Q: Here are the two chains. What are we looking at, and how does the starting design sit?
Target, acetolactate synthase from Roseobacteraceae (possibly one domain of it): MSFVAAFAFTASFAVHPVIEVPSGQPLELYEVLVDEVGAEAWVRFRFLAPDISRLGGTVSFADAEGDLAYLCAQVALPYLSEFALSADVVAVTLLDRPVEFGQSDPDATQFIDVFRVTSGSCIWEGL
Binder, a 74-residue minibinder, as it starts: MKDVDYYIKFKLLYLALKALLGEGFIAVVKEIKKLTKDVVDFIVEVYNEDGTRKGKYEIILHNGRAEIIDKKLD

Structure prediction before any mutation:
């Protein structure tokens, strides 16, 4: 009997919907992490955004600055509602490559903004 | 006035590090450059609570929003 070990990854494809953001850059939701930081519930929305890479990317921080707030309001808040997740704080992260949360990758670039969630709104924590 | 400005920037730096790494780290600020009134560049070494090296980062705060440049140490 001939053995052919073909590992076909069937039906387990994760479909990552295209997210349209103000900069026009391609983005996809990579990971949602629920965490507790101090006494506060944090939900981290981590997006893959390859074009922010300092290794040939065309999207600067200035270009992407508006995307962070947009993702909080238009992706994170609906996600929290849909999945009945409570959050005091939403962290929005753009990553140019897959990086495991909390790990170091010297080639990686990330853009991060943090928002307090109050009355169904993302309030920019940096102000 | 400058002392209050850096206090706010340090708070924003720790907020960014918590977003990046969670809890349970020790951050040592190695270098600070104020590039503009709204842009501050930090070099930060981060350690686990057991003292082992976790990473080194250049963190540029743009009006409190963080651009994170992961760096390698020798």
């Amino acid at each position: 009997m001939s053995f052919v070990a073909a590992f076909a990854f069937t039906a387990s494809f994760a479909v990552h919907p295209v997210i349209e953001v103000p900069s026009g850059q391609p983005l996809e939701l990579y990971e949602v992490l629920v965490d507790e930081v101090g006494a506060e519930a944090w939900v981290r929305f981590r997006f893959l955004a390859p074009d922010i890479s300092r290794l040939g990317g065309t999207v600067s921080f200035a270009d992407a600055e508006g995307d962070l707030a947009y993702l909080c309001a238009q992706v994170a808040l609906p996600y929290l509602s849909e999945f009945a997740l409570s959050a005091d704080v939403v962290a929005v992260t753009l990553l140019d490559r897959p990086v495991e949360f909390g790990q170091s990758d010297p080639d990686a670039t990330q853009f991060i903004d943090v928002f307090r969630v109050t009355s169904g709104s993302c309030i920019w924590e940096g102000l | 006035m400058k002392d209050v400005d850096y206090y706010i920037k340090f708070k924003l730096l720790y907020l960014a590090l918590k977003a990046l790494l969670g809890e349970g780290f020790i951050a040592v600020v190695k270098e600070i450059k104020k590039l503009t009134k709204d842009v501050v560049d930090f070099i930060v070494e981060v350690y686990n609570e057991d003292g082992t090296r976790k990473g080194k980062y250049e963190i540029i705060l743009h009006n409190g929003r963080a651009e994170i440049i992961d760096k390698k140490l020798d």

A: The binder uses two surfaces. On its first helix, L12, L15, L20 and L21 lie against the target's G126, W42 and V114, I112, and G102 respectively, while K18 and A19 hydrogen-bond to the target's R44 through their backbones. On its last strand, A66, I68 and D70 pair backbone to backbone with the target's I112, Q110 and A108. Side chains there add more: R65 forms salt bridges with the target's E65 and D113, E67 lies against F61 and F111, and the D70 side chain hydrogen-bonds to S104 and to the backbone of D105. Structures and outcomes alike are computed, not measured: each effect comes from comparing how a structure prediction model rates the interfaces, so whether any design really binds is unknown.

Q: Start on the last strand and the loop after it. What do E67R and K72R do together?

A: The variant ranks far lower, and the starting design stays the incumbent. E67 touches the target's F61 and F111, and K72 touches P106; with both substitutions, the model finds no placement it trusts. E67R reverses a charge while K72R keeps one, so the former is the likelier culprit, but the pair doesn't separate them.

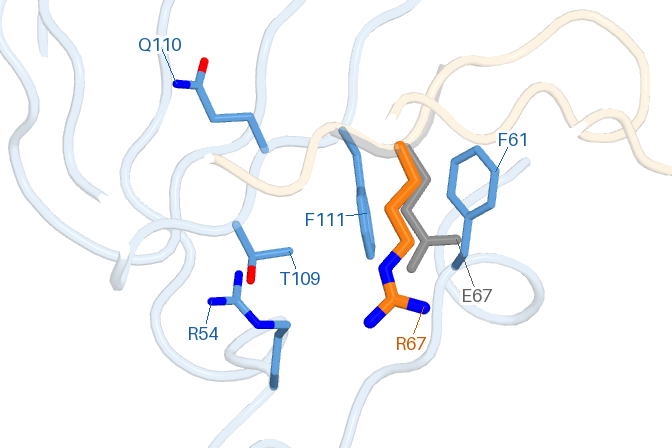
Close-up of E67R with the target's R54, F61, T109, Q110 and F111; the old side chain is gray, the new one orange and the target blue. Here and below, any dashes link polar atoms that lie close in one sampled model; the text goes by what most predictions agree on, which may be fewer bonds.

Q: What if position 67 becomes aromatic, with E67W alongside I69L on the same strand?

A: Computed binding goes down, so neither substitution is kept. W67 still lies against the target's F61 and F111, and L69 keeps the contact I69 had with R54 while adding T109. Nearby, though, binder D70 loses its hydrogen bond and its packing to the target's S104. Perhaps the bulkier tryptophan disturbs the strand, though the leucine could share the blame.

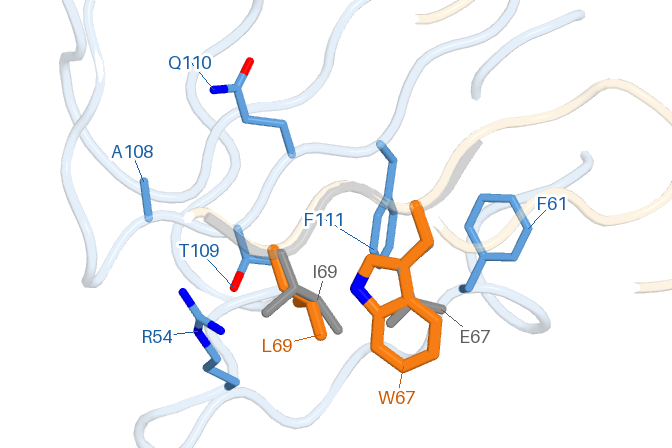
Close-up of E67W and I69L, with the target's R54, F61, A108, T109, Q110 and F111.

Q: And E67M by itself, a flexible side chain without the charge?

A: It ranks lower too, and the incumbent keeps E67. M67 touches the same two target phenylalanines, F61 and F111, and binder H62 gains a hydrogen bond to the target's E65. Against that, D70 loses its backbone hydrogen bonds to the target's R54 and A108. Since the contact at 67 itself survives, the lost strand bonds are the more plausible reason.

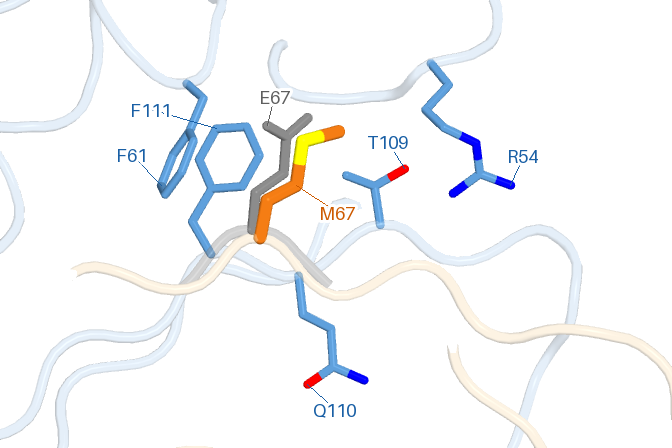
Close-up of E67M, with the target's R54, F61, T109, Q110 and F111.

Q: Now one change on each surface: L15I on the helix and R65K on the last strand. What happens?

A: This variant ranks higher and becomes the incumbent, carrying I15 and K65 forward. The contacts alone would not have suggested it. I15 keeps the target's V114 but gives up W42, which binder K18 now touches instead. K65 stays against F61 and D113 but loses the salt bridges to E65 and D113, along with the contact to W124. The positive charge remains beside acidic residues, yet the gain belongs to the pair, and the contacts don't show its source.

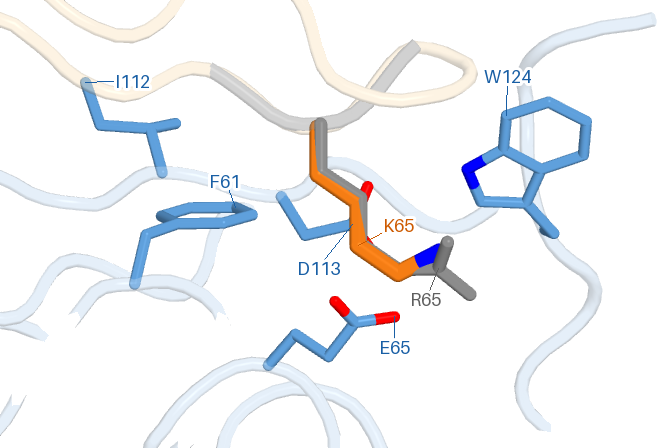
Close-up of R65K, with the target's F61, E65, I112, D113 and W124.

Q: Back on the helix, L20 meets the target's I112. Does a larger ring, L20F, suit that spot?

A: L20F is predicted to impair binding, so L20 stays. F20 still touches I112 and adds Q110, and elsewhere binder K54 and Y57 each gain a hydrogen bond to the target's S104. In exchange, I68 loses its packing on Q110 and D70 its hydrogen bond to S104. A likely reading is that the larger ring crowds I68 away from Q110.

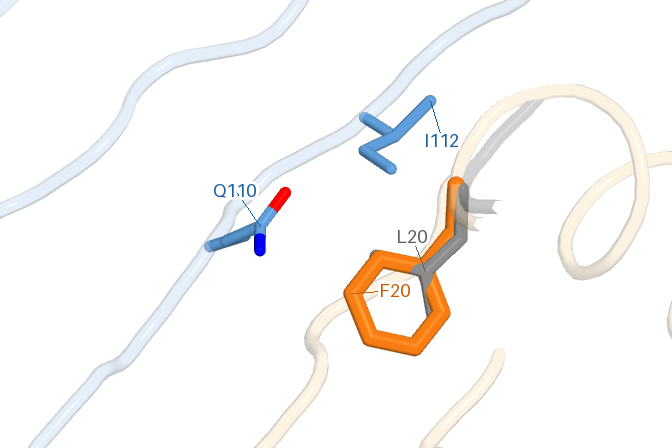
Close-up of L20F, with the target's Q110 and I112.

Q: What about I43L, on the second strand, away from the target?

A: Computed binding goes up, and L43 joins I15 and K65 in the incumbent. Neither the old side chain nor the new one has a steady contact with the target, so the interface offers no explanation. Isoleucine and leucine are equally greasy and differ only in shape; a subtle effect within the binder is possible, but the contacts can't confirm it.

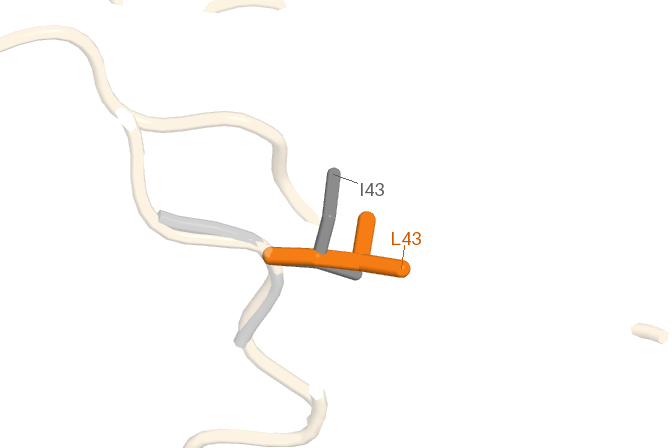
Close-up of I43L, where no target residue is close enough to be drawn.

Q: Returning to position 20, how does a small polar side chain fare in L20N?

A: It ranks far lower, and the incumbent is unchanged. L20 rests on the target's I112, a greasy partner; with N20 the model no longer settles on a reliable pose. Asparagine's polar amide is probably a poor match for isoleucine.

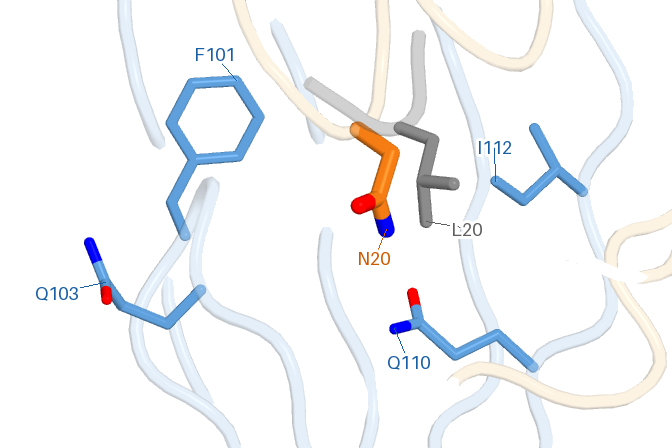
Close-up of L20N, laid onto the earlier design's pose, with the target's F101, Q103, Q110 and I112.

Q: Near the start of the interface helix, try L12H, together with A27P on the first strand. Any effect?

A: Hardly any: the variant ranks level with the incumbent, which stays as it is. L12 touches the target's G126 and L127; H12 keeps G126 and swaps L127 for W124. One aromatic ring meeting another may make up for the lost leucine contact. Position 27 has no steady target contact before or after, and the pair could hide two opposing effects.

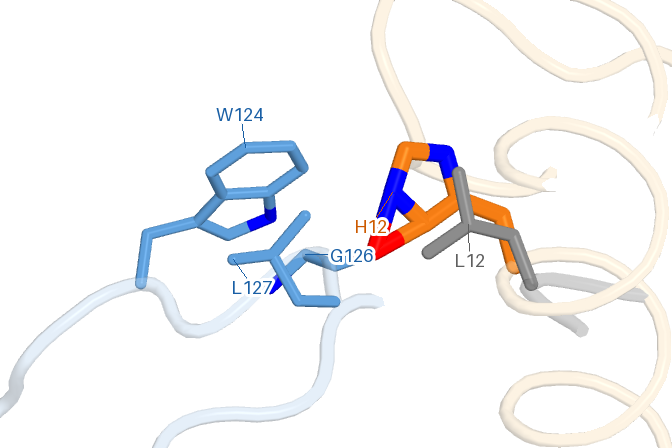
Close-up of L12H, with the target's W124, G126 and L127.

Q: Does L12H behave the same when its partner is Y6K, further up the helix?

A: No, this pairing ranks lower and is not adopted. H12 stays on the target's G126 and now hydrogen-bonds to the backbone of L127, while position 6 has no steady target contact with either residue. The partner substitution is what differs from the previous variant, so Y6K, which trades an aromatic ring for a charge, may be the costly part. No variant tests it alone.

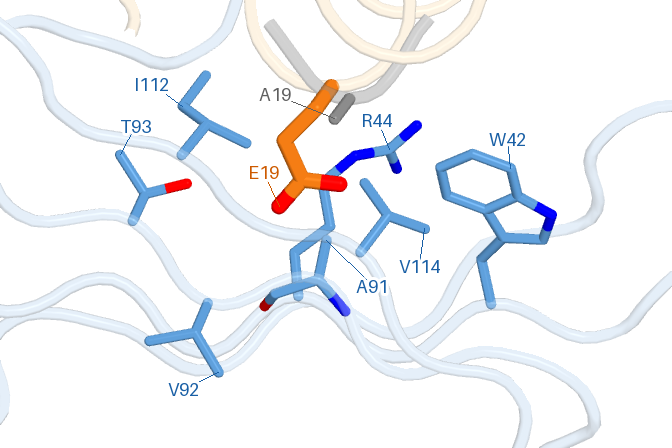
Close-up of A19E, laid onto the earlier design's pose, with the target's W42, R44, A91, V92, T93, I112 and V114.Q: That close-up shows a different substitution, A19E, which was in fact tried just before the Y6K pairing, against the same incumbent. How does it do?

A: It ranks far lower, so the Y6K pairing was indeed compared with an unchanged incumbent. A19 sits mid-helix, and its backbone hydrogen-bonds to the target's R44. With E19, no dependable pose emerges. The simplest inference is size and charge: glutamate puts a longer, charged side chain where a small one fitted. The close-up that follows returns to the Y6K pairing.

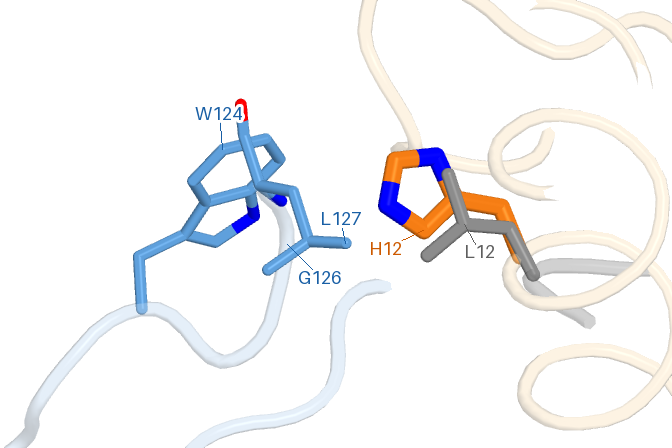
Close-up of L12H from the variant that also carries Y6K, with the target's W124, G126 and L127.

Q: Y57, on the third strand, only grazes the target's Q103 and S104. Can it become leucine, Y57L?

A: The predictions say no: Y57L ranks far lower, and Y57 stays. With L57 the model loses confidence in the pose altogether. Leucine lacks tyrosine's aromatic ring and hydroxyl, but so light a contact doesn't explain so large a drop.

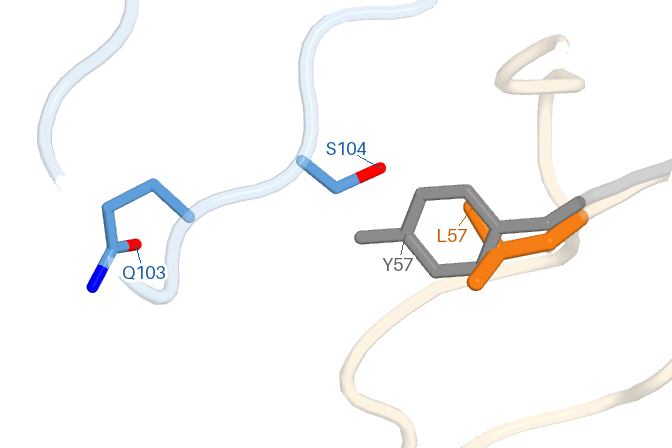
Close-up of Y57L, with the target's Q103 and S104.

Q: Next, I68S, in the middle of the last strand. What does losing that greasy side chain do?

A: The variant ranks lower, and I68 is retained. S68 keeps the backbone pairing with the target's Q110 but no longer lies against Q110 and I112. L20 picks up Q110, while D70 gains a backbone bond to D107 and loses both its backbone bond to R54 and its packing on S104. Serine is probably too small and polar to replace isoleucine's greasy contact.

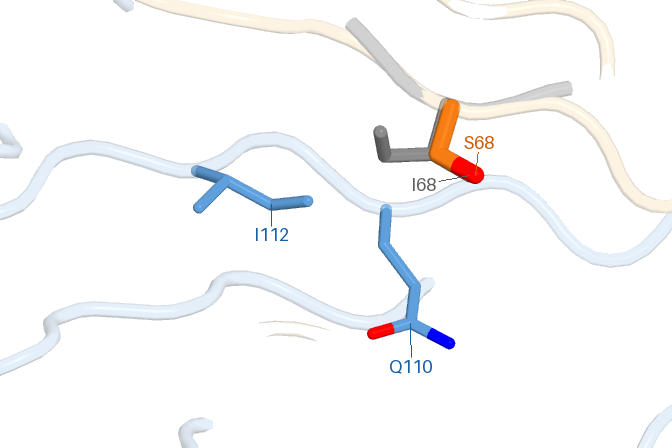
Close-up of I68S, with the target's Q110 and I112.

Q: D70 has several bonds to the target. How much changes with D70A?

A: Computed binding goes down, and D70 stays. The aspartate side chain hydrogen-bonds to S104 and to the backbone of D105, while the residue's backbone bonds to R54 and A108. A70 keeps only a light touch on S104, D105, P106 and A108. Alanine has no polar group with which to replace the side-chain bonds, which fits the loss.

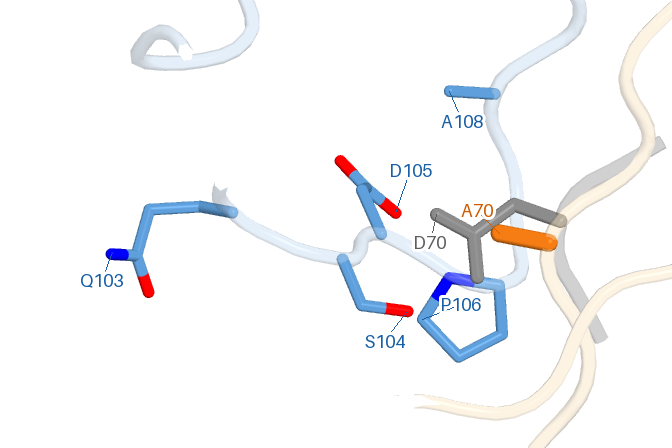
Close-up of D70A, with the target's Q103, S104, D105, P106 and A108.

Q: What about A19Y on the helix combined with E67I on the last strand?

A: Together they rank far lower, and the incumbent holds. A19's backbone bond to the target's R44 and E67's contact with F61 and F111 no longer appear in any pose the model trusts. Tyrosine is much bulkier than alanine, which may be the problem at 19, but the variant can't divide the loss between the two positions.

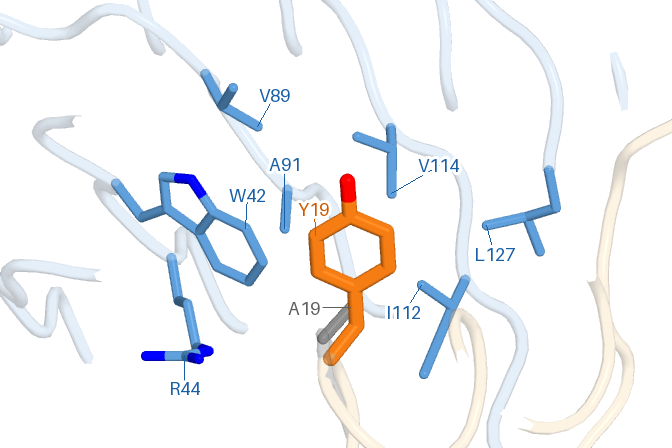
Close-up of A19Y, with the target's W42, R44, V89, A91, I112, V114 and L127.

Q: Suppose position 65 goes back to arginine, K65R, with L21F on the helix. Do the salt bridges return?

A: They do, yet the variant ranks far lower and K65 remains. R65 again pairs with the target's E65 and D113, and F21 still rests on G102. Meanwhile L12 loses L127, and D70 loses its packing on A108. The larger ring at 21 may be what shifts the helix, but the two substitutions aren't separated.

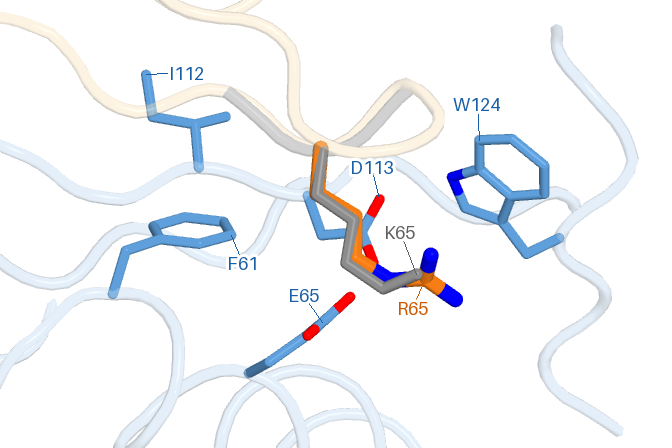
Close-up of K65R, with the target's F61, E65, I112, D113 and W124.

Q: Now a charge at 20 and a ring at 70: L20E with D70Y?

A: This pair is predicted to impair binding severely, so both incumbent residues stay. No credible pose keeps L20's contact with the target's I112 or D70's bonds around S104 and D105. A charge facing isoleucine is a poor match, and tyrosine lacks aspartate's charge; either could be responsible.

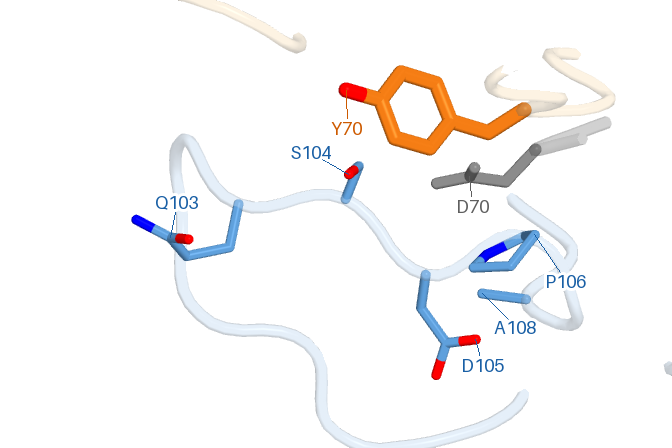
Close-up of D70Y, with the target's Q103, S104, D105, P106 and A108.

Q: And L20E again, this time with D70P?

A: It also ranks far lower, leaving the incumbent as it was. Again the model offers no reliable pose. Proline can't donate a backbone hydrogen bond and has no polar side chain, so it suits a bonded strand position badly, but L20E is present here too and the blame stays shared.

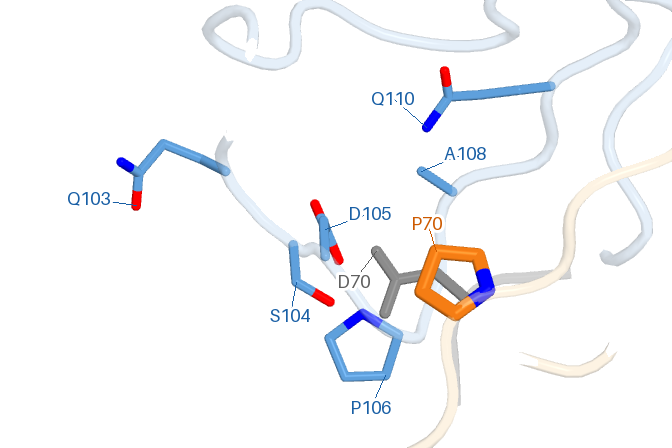
Close-up of D70P, with the target's Q103, S104, D105, P106, A108 and Q110.

Q: Where does that leave the best design?

A: It is the incumbent carrying L15I, R65K and I43L, and it ranks far higher than the starting design, with a confidently predicted interface. Its helix still meets the target's R44, I112, V114 and G126, and its last strand still pairs with A108, Q110 and I112.
Best design: MKDVDYYIKFKLLYIALKALLGEGFIAVVKEIKKLTKDVVDFLVEVYNEDGTRKGKYEIILHNGKAEIIDKKLD

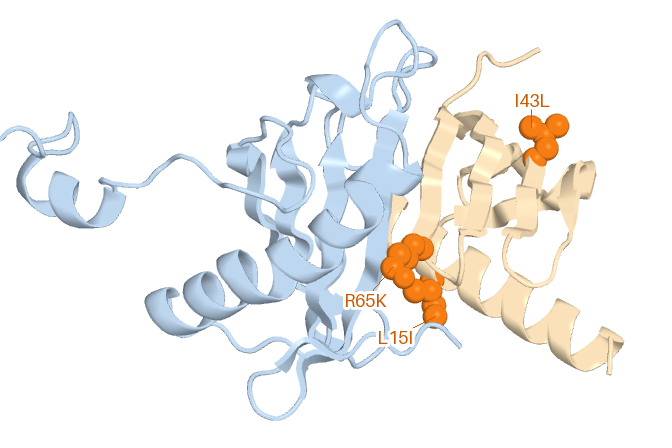
The whole final complex, with the target pale blue, the binder pale orange and the side chains that differ from the start shown as orange spheres.

Q: So what does this target want from a binder?

A: The predictions favor a greasy helix face beside a well-paired edge strand. At position 20, facing the target's I112, they favor leucine: phenylalanine and asparagine each rank lower alone, and glutamate does so in both pairings. Position 19 favors a small residue, since glutamate alone is strongly disfavored and tyrosine fails in company. Position 68 favors a greasy side chain over serine against Q110 and I112.

Position 70 favors aspartate, which can bond to S104 and the backbone of D105; alanine alone ranks lower, and tyrosine and proline fail alongside L20E. Position 67 favors glutamate beside F61 and F111: methionine alone ranks lower, as do the pairs bringing arginine, tryptophan or isoleucine. Tyrosine is favored at 57, for reasons the contacts leave open.

Some lessons are less certain. Isoleucine at 15 and lysine at 65 are supported as a pair, and arginine's return at 65 came with L21F, so more salt bridges don't guarantee a better rank. Histidine at 12 depends on its company. Leucine at 43 helps without touching the target. What the predictions advise against is charge or polarity facing I112, bulk at 19, and anything that costs position 70 its bonds.